# Reading a nanobody interface with a hemerythrin-like protein

The target is a hemerythrin-like domain-containing protein from Clostridium, possibly a single domain of it. Its site is helical, with Leu7, Tyr14 and Ile123 lying among many charged side chains.

Target sequence: MKIDNLLRQHREIYKDLDKIKKLISNSDFENYYTEFSRDLSLLSGKLQIHLNTEDKFLYPALLKKEDLKEKTQKYIIEIKNLFNDFTEYKNKFNTKSKLMNYDETFIKKETIYMIKQIESRMIKEEGDIYELC

The binder is a nanobody of 118 residues, with three loops, CDR1 to CDR3, on a supporting framework.

Starting sequence: QWQLVESGGGLVQAGGSLRLSCTASGFTGDIFMMGWYRQTAGNEREWVAFIIDGSNIEYADSVKGRFTISRDNAKNTVYLQMNSLKPEDTAVYYCATRLRYTPPNPSWGQGTPVTVSS

Co-folded model of the target and the binder:
């Protein structure tokens, strides 16, 4: 099992989320739309790589453990739903021209919601499902 | 070096309340998450509630609406107010914390037992 690699990927994702948090906290956030959209695309790539790593190595191993099968299946459904939600979110905001179509308050609210969901999921992985291996 | 000390556990009748506390000492750096896990005999540890980055609060479905987590940043202390307790809440409750940017394995306390009698 490559839990250390999964945790390294988490560290990189946390750093990217912190960058995005700083961008949306600026009172002049519109001046950072190009950087924001670029950082979303980079985050999307890291999330995809992380999910692929879990699908290949983590979940197959956990599904073999009978007492963890139901819990693991629930975690898999939840992360797939979260990644679909993130993809829809990112596609609204992944260029400056798209961002200009939305109210700034809406962009911030959607971004805060997605960051909270991603962070909550990663904490659950670190303290619960990664400990099962 | 750094330590987590839980307190507030005990025996309570169903429908009662307990307040757990956990103080983190000796930490250097930015505490990213503080939270609570619990473990019943013969089972794996499960998450209960946590506060991420000071403001992102999550509850397990089984405790939502009954438990409230809060944090005193000045004291590096997290609290778990447990109301409307049920016998299935009987467990050893562990405090957990994580620093920002370090390996994210949680640091664990020694646990505080909670028994809810029917």
């Amino acid at each position: 099992m490559k839990i250390d690699n999964l945790l390294r990927q988490h560290r990189e994702i946390y750093k990217d989320l912190d960058k995005i948090k700083k961008l949306i906290s600026n009172s002049d956030f519109e001046n950072y739309y190009t950087e924001f959209s670029r950082d979303l695309s980079l985050l999307s790539g890291k999330l995809q790589i992380h999910l692929n790593t879990e699908d290949k190595f983590l979940y197959p191993a956990l599904l073999k453990k009978e007492d963890l099968k139901e819990k693991t299946q629930k975690y898999i459904i939840e992360i797939k739903n979260l990644f679909n939600d993130f993809t829809e979110y990112k596609n609204k905001f992944n260029t400056k021209s798209k961002l200009m179509n939305y109210d700034e308050t809406f962009i911030k609210k959607e971004t805060i919601y997605m960051i909270k969901q991603i962070e909550s999921r990663m904490i659950k992985e670190e303290g619960d499902i990664y400990e099962l291996c | 070096q750094w330590q987590l000390v839980e307190s507030g556990g005990g025996l309570v009748q169903a429908g009662g309340s307990l307040r757990l506390s956990c103080t983190a000492s000796g930490f250097t750096g930015d505490i990213f998450m503080m939270g609570w896990y619990r473990q019943t005999a013969g089972n794996e540890r499960e998450w209960v509630a946590f506060i991420i980055d000071g403001s992102n609060i999550e509850y397990a479905d089984s405790v939502k609406g009954r438990f409230t987590i809060s944090r005193d940043n000045a004291k590096n202390t997290v609290y778990l107010q447990m109301n409307s307790l049920k016998p299935e809440d009987t467990a050893v409750y562990y405090c957990a914390t994580r620093l920002r940017y370090t390996p994210p394995n949680p640091s664990w306390g020694q646990g505080t037992p909670v028994t809810v009698s029917s």

Numbering is sequential along each chain, without an antibody scheme. All structures and effects on binding are computed, and none has been tested experimentally. Each candidate is made from the current lead, the best design so far, and compared with it.

## Candidate 1

Q: The binder's Ile52, in CDR2, rests against the target's Glu119, Ser120 and Ile123. What would you anticipate from valine in place of Ile52?

A: A large predicted decline, with no reliable bound arrangement. Valine keeps the branched shape but is one carbon smaller, so it may leave this patch underfilled. The starting design remains the lead.

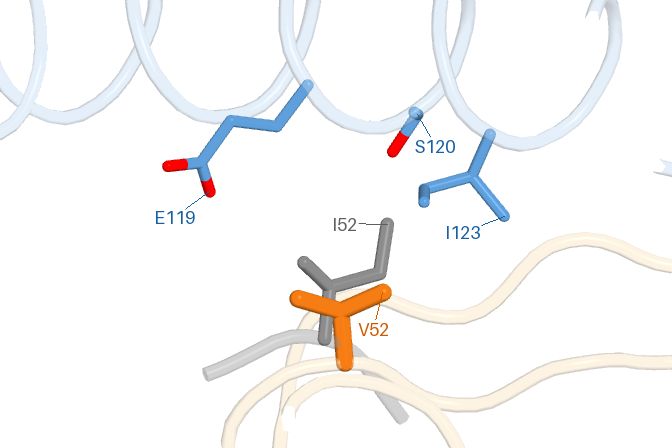
Valine in place of Ile52 near the target's Glu119, Ser120 and Ile123, with the old side chain gray, the new one orange and target residues blue. These views use one predicted model apiece and draw its polar contacts as dashes; the text counts only contacts that most of the models share.

## Candidate 2

Q: Also in CDR2, Glu58 hydrogen-bonds to the target's Ser120 and forms a salt bridge with its Lys124. With histidine in place of Glu58 and methionine in place of Ile52, is the binder a weaker or stronger partner?

A: Much weaker, the prediction suggests, and its placement is uncertain. Losing the charge pair or isoleucine's compact packing could each be responsible.

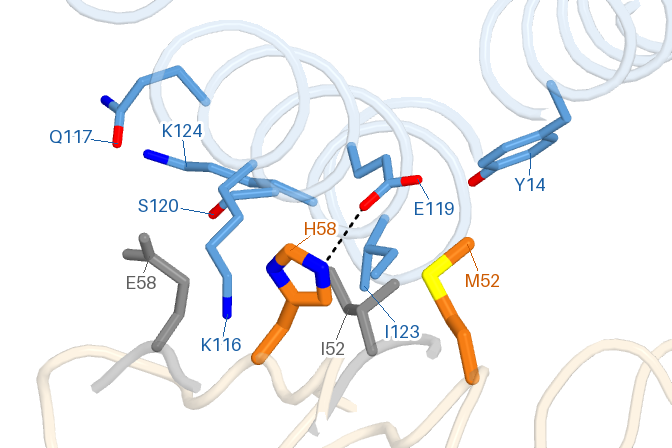
Histidine in place of Glu58 and methionine in place of Ile52, near target residues including Ser120, Ile123 and Lys124.

## Candidate 3

Q: Tyr101, in CDR3, lies against the target's Lys15 and hydrogen-bonds to its Asp18. Would phenylalanine in place of Tyr101 make the binder better?

A: Probably not; predicted binding looks unchanged. Without its hydroxyl, the ring only grazes the target's Arg11 and Asp18, while the binder's Trp108 gains contact with target Gly127. The hydrogen bond seems dispensable, but the lead keeps tyrosine.

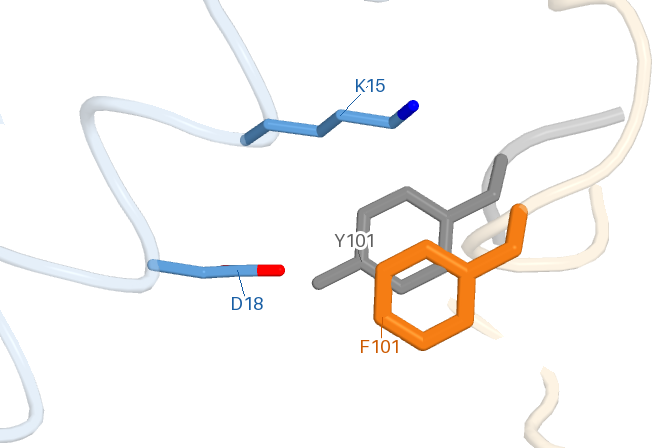
Phenylalanine in place of Tyr101, beside the target's Lys15 and Asp18.

## Candidate 4

Q: Asp53, in CDR2, pairs with the target's Lys21 but sits near its acidic Asp18 and Glu119. Pro104, in CDR3, touches target Leu7 and Glu126. How does binding shift, if at all, with histidine in place of Asp53 and lysine in place of Pro104?

A: It shifts sharply downward in the prediction, and no convincing complex emerges. The lost salt bridge may matter, as may a positive charge near target Arg11; this pair cannot separate them.

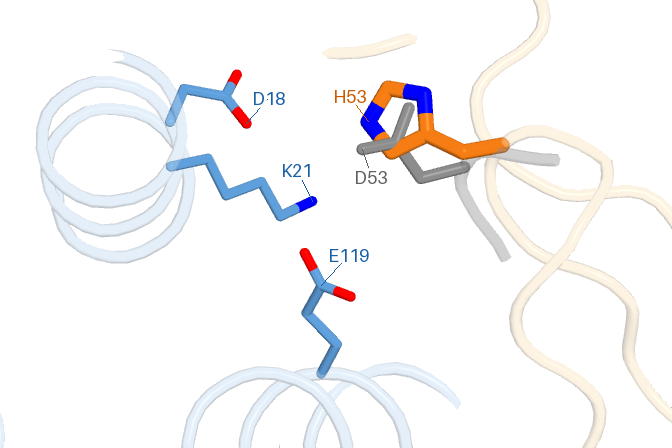
Histidine in place of Asp53, overlaid on the earlier pose with the target's Asp18, Lys21 and Glu119.

## Candidate 5

Q: Asn56, in CDR2, touches the target's Lys116 and hydrogen-bonds to that residue's backbone and to target Ser120. Does aspartate in place of Asn56 raise binding?

A: It doesn't; predicted binding falls steeply, with no dependable pose. Aspartate cannot donate a hydrogen bond as the amide does, and its charge may be unwelcome near target Glu119.

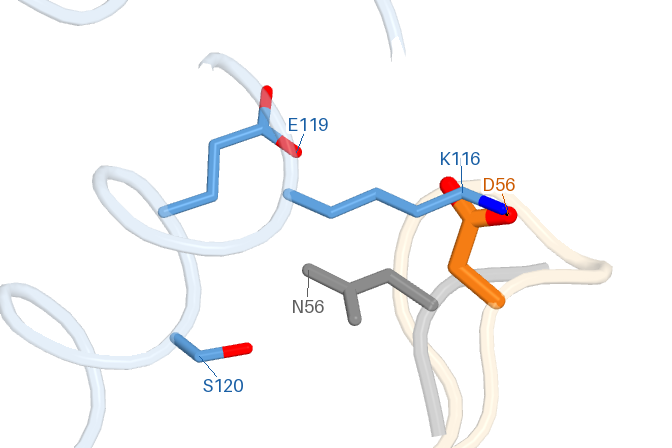
Aspartate in place of Asn56, with the target's Lys116, Glu119 and Ser120.

## Candidate 6

Q: What would you expect from aspartate in place of Pro104, the CDR3 residue touching the target's Leu7 and Glu126?

A: A predicted improvement, and this becomes the current lead. Aspartate keeps the Leu7 contact and forms a salt bridge with target Arg11, which the binder's Pro103 now also meets. Either the charge pair or release from proline's backbone constraint could help.

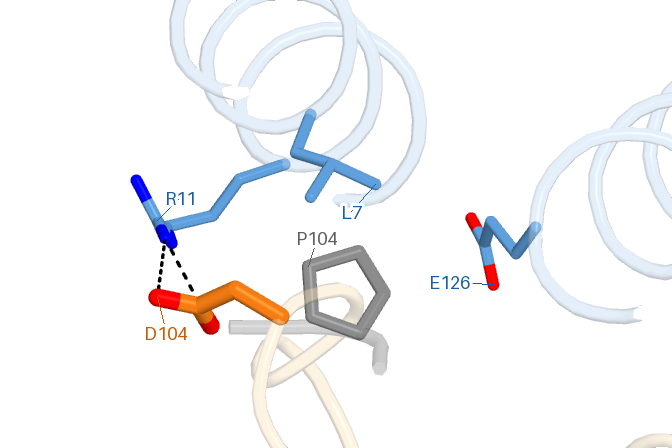
Aspartate in place of Pro104, among the target's Leu7, Arg11 and Glu126.

## Candidate 7

Q: The binder's Glu58 and Asp104 pair with the target's Lys124 and Arg11, respectively. Is it a weaker or stronger partner with arginine in place of Glu58 and serine in place of Asp104?

A: Apparently neither, as modelled, so the lead stands. Both salt bridges go, as does the bond from binder Asn56 to target Ser120, and serine only brushes target Leu7. Arginine hydrogen-bonds to the target's Gln117 and Lys116 backbone, which may compensate.

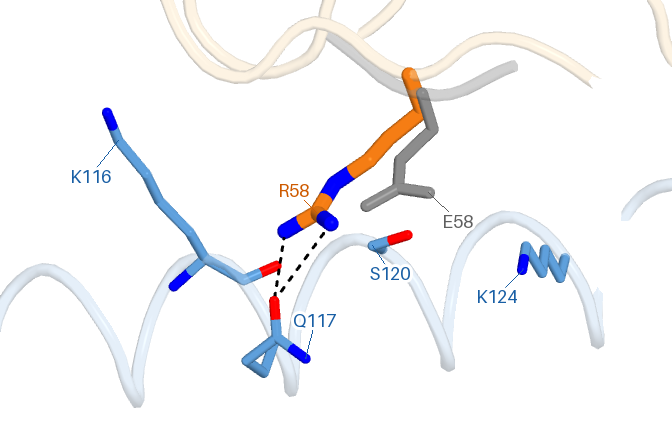
Arginine in place of Glu58, with the target's Lys116, Gln117, Ser120 and Lys124.

## Candidate 8

Q: Arg100, in CDR3, forms a salt bridge with the target's Asp18 but lies near its positive Lys21. Would phenylalanine in place of Arg100 improve the binder?

A: Probably not; it looks far worse in the prediction and cannot be placed with confidence. Pairing with Asp18 likely outweighs any repulsion from Lys21, and a nonpolar ring offers these charges little.

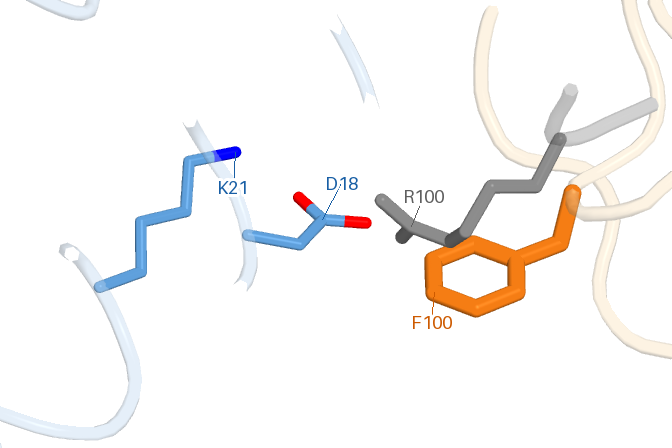
Phenylalanine in place of Arg100, overlaid on the earlier pose with the target's Asp18 and Lys21.

## Candidate 9

Q: The binder's Asp104 touches target Leu7 and pairs with target Arg11. Can you tell how binding shifts with leucine in place of Asp104?

A: It doesn't shift appreciably in the model, and aspartate stays. Leucine lies against the target's Leu7, His10, Arg11 and Tyr14. The binder's Arg98 gains contact with target Ile123, while its Pro103 loses Arg11. Broader packing seems able to substitute for the salt bridge.

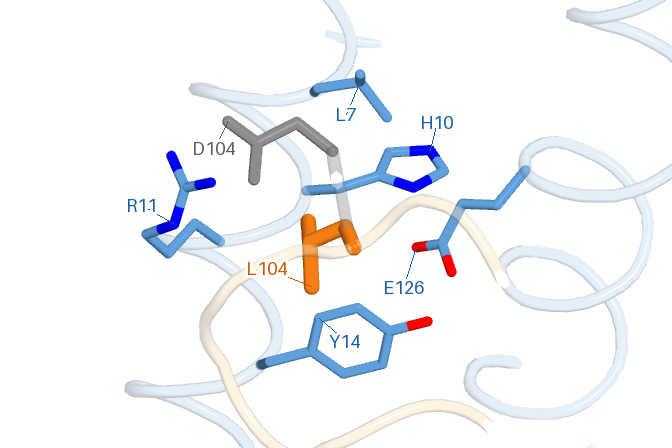
Leucine in place of Asp104, with the target's Leu7, His10, Arg11, Tyr14 and Glu126.

## Candidate 10

Q: Phe32, in CDR1, nestles against the target's Tyr14, Glu119 and Ile123. Does tryptophan in place of Phe32 raise binding?

A: It doesn't; it greatly lowers predicted binding and leaves the docking unresolved. The larger double ring may not fit the space that phenylalanine occupies.

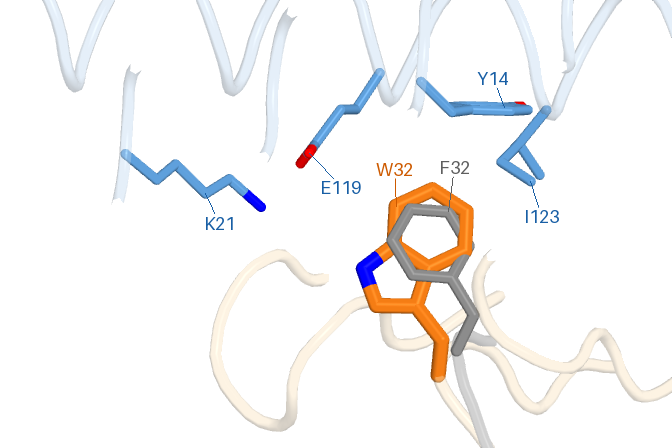
Tryptophan in place of Phe32, with the target's Tyr14, Lys21, Glu119 and Ile123.

## Candidate 11

Q: What outcome would you anticipate from leucine in place of Ile52, where CDR2 meets the target's Glu119, Ser120 and Ile123?

A: A predicted decline. Leucine retains Glu119 and Ile123 but loses Ser120. Among other changes, the binder's Asp53 loses its salt bridge to target Lys21, while its Arg100 gains one to Glu119. Leucine and isoleucine are the same size, so the position of the branch probably matters.

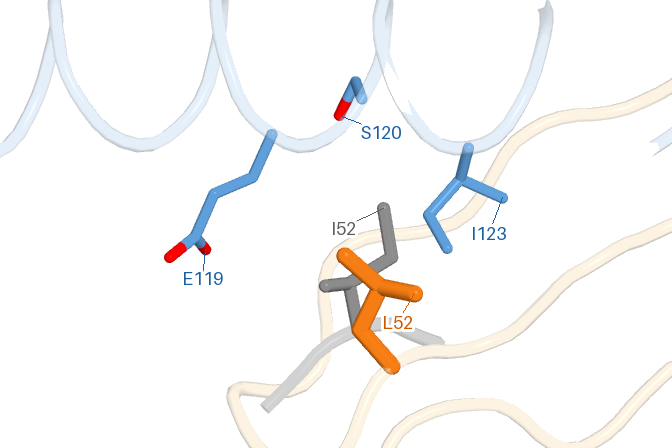
Leucine in place of Ile52, against the target's Glu119, Ser120 and Ile123.

## Candidate 12

Q: The binder's Asp53 pairs with target Lys21 while close to the like charges of target Asp18 and Glu119. Does asparagine in place of Asp53 make a weaker or stronger partner?

A: Far weaker, it appears from the model, which finds no trustworthy pose. Asparagine is similar in size but neutral, suggesting that attraction to Lys21 is worth more than relief from the nearby acids.

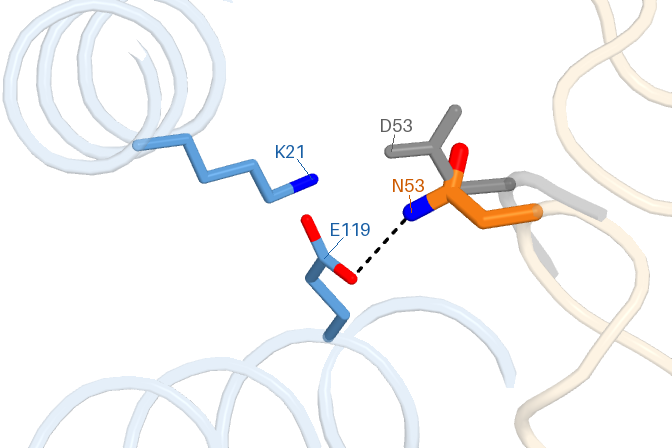
Asparagine in place of Asp53, near the target's Lys21 and Glu119.

## Candidate 13

Q: In CDR2, Phe50 lies against the target's Ile123 and Lys124, and Asp53 pairs with target Lys21. Would leucine in place of Phe50 and isoleucine in place of Asp53 make the binder better?

A: Probably not; the prediction is much worse. The binder shifts position, leucine keeps only Ile123, and isoleucine finds no lasting contact. The binder's Phe32 and Met33 also lose Ile123. The missing Asp53 charge might suffice to explain this, so leucine's own effect is unknown.

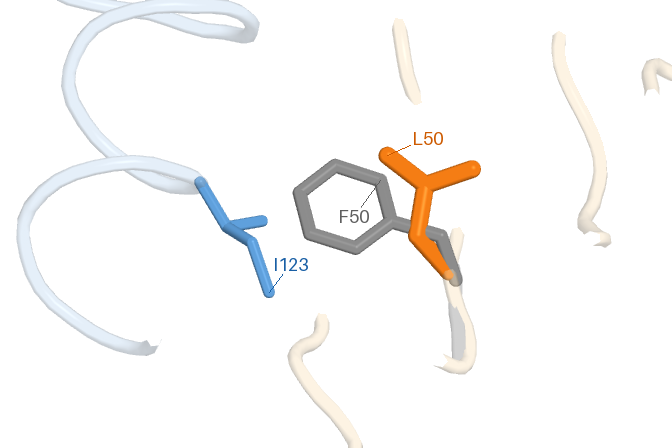
Leucine in place of Phe50 beside the target's Ile123, with the old binder overlaid on the new pose.

## Candidate 14

Q: In the current lead, Tyr101 contacts the target's Tyr14, Lys15 and Asp18, with a hydrogen bond to Asp18 and a backbone hydrogen bond to target Arg11. How does binding shift, if at all, with valine in place of Tyr101?

A: It shifts far downward in the prediction. Valine makes no sustained contact with the target. Since phenylalanine is tolerated in the starting design, the ring's size and reach probably matter more than its hydroxyl.

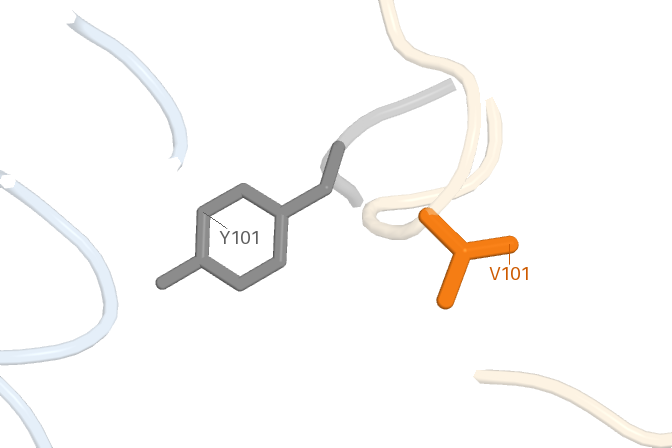
Valine in place of Tyr101, with the old binder overlaid on the new pose and no target residue near enough to draw.

## Candidate 15

Q: In CDR3, Asp104 meets the target's Leu7 and Arg11, while Asn105 has no consistent target contact. Does serine in place of Asp104, together with glycine in place of Asn105, raise binding?

A: It does, by prediction, and both enter the current lead. Each only skims Leu7. The binder's Tyr101 now rests on Arg11, its Pro103 loses that packing, and its Trp108 reaches target Gly127. The new residues' own contacts do not explain the gain; a more flexible loop may settle better.

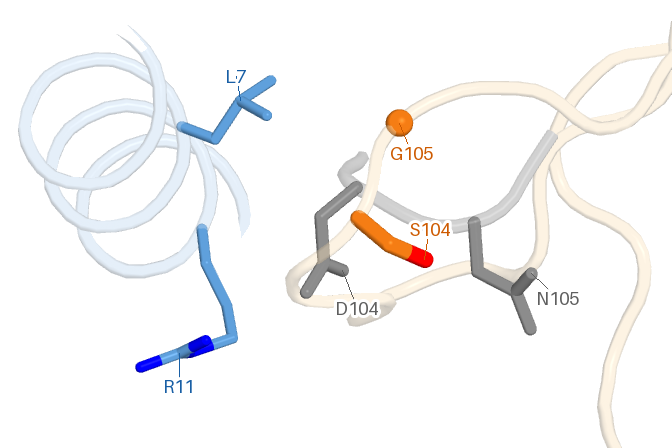
Serine in place of Asp104 and glycine in place of Asn105, near the target's Leu7 and Arg11.

## Candidate 16

Q: The binder's Asn56 hydrogen-bonds to the target's Ser120 and Lys116 backbone, while Pro103, in CDR3, grazes target Leu7 and Arg11. What would you expect from leucine in place of Asn56 and isoleucine in place of Pro103?

A: Essentially no predicted change, so neither is kept. Leucine touches Lys116 without the hydrogen bonds, and binder Glu58 loses its salt bridge to target Lys124. Isoleucine settles against Arg11, perhaps offsetting those losses.

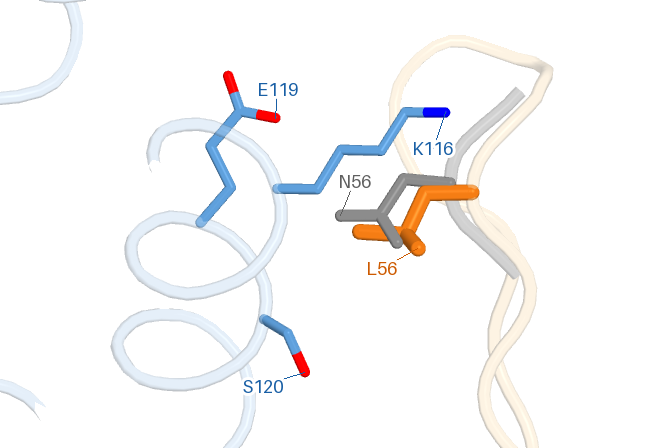
Leucine in place of Asn56, with the target's Lys116, Glu119 and Ser120.

## Candidate 17

Q: Pro106, in CDR3, touches the target's Glu126. With methionine in place of Pro106, is the binder a weaker or stronger partner?

A: Stronger, the prediction suggests, and the replacement is kept. Methionine spans the target's Ile123, Glu126 and Gly127. The binder's Arg98 also gains contact with Ile123, and its Trp108 with target Glu131. The long, flexible side chain probably covers helix surface that proline cannot reach.

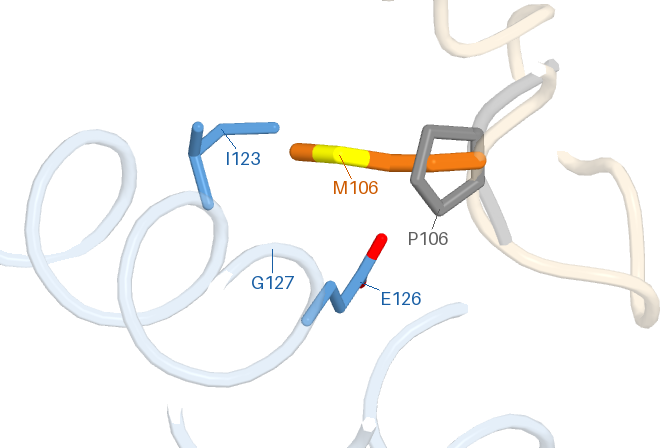
Methionine in place of Pro106, against the target's Ile123, Glu126 and Gly127.

## What this target wants from a binder

The best design overall is candidate 17, which differs from the start by Ser104, Gly105 and Met106. Its predicted binding is far better, and its interface is modelled with confidence.

Final sequence: QWQLVESGGGLVQAGGSLRLSCTASGFTGDIFMMGWYRQTAGNEREWVAFIIDGSNIEYADSVKGRFTISRDNAKNTVYLQMNSLKPEDTAVYYCATRLRYTPSGMSWGQGTPVTVSS

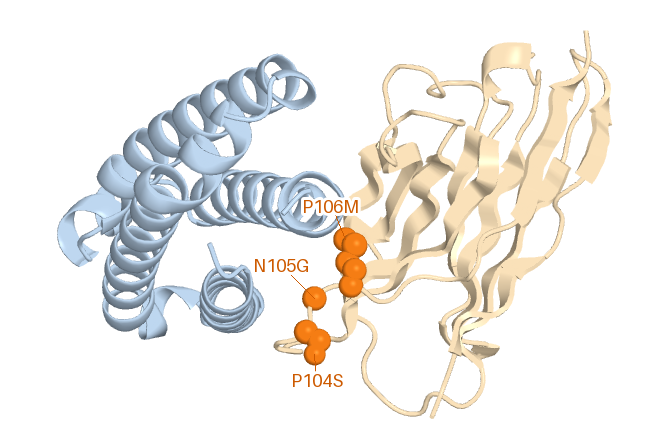
The whole final complex, with the target pale blue, the binder pale orange and side chains that differ from the start as orange spheres.

The predictions favor closely fitted nonpolar packing around the target's Ile123, supplied by the binder's Phe32, Met33, Phe50, Ile52 and Met106. Around it, they favor complementary charges: binder Asp53 with target Lys21, and binder Arg100 with target Asp18. The binder's Arg98 and Arg45 also pair with target Glu126 and Glu131, though neither is varied here.

In CDR3, they favor an aromatic ring at 101 and serine, glycine and methionine at 104 to 106. Position 104 accepts several kinds of side chain and needs no salt bridge. The polar contacts of binder positions 56 and 58 also appear negotiable, at least alongside a second replacement.

They disfavor enlarging Phe32 to tryptophan, shortening or reshaping Ile52, removing the charge of Asp53 or Arg100, putting aspartate at 56, and shrinking Tyr101 to valine. Against this target, even a chemically conservative replacement can carry a large predicted cost.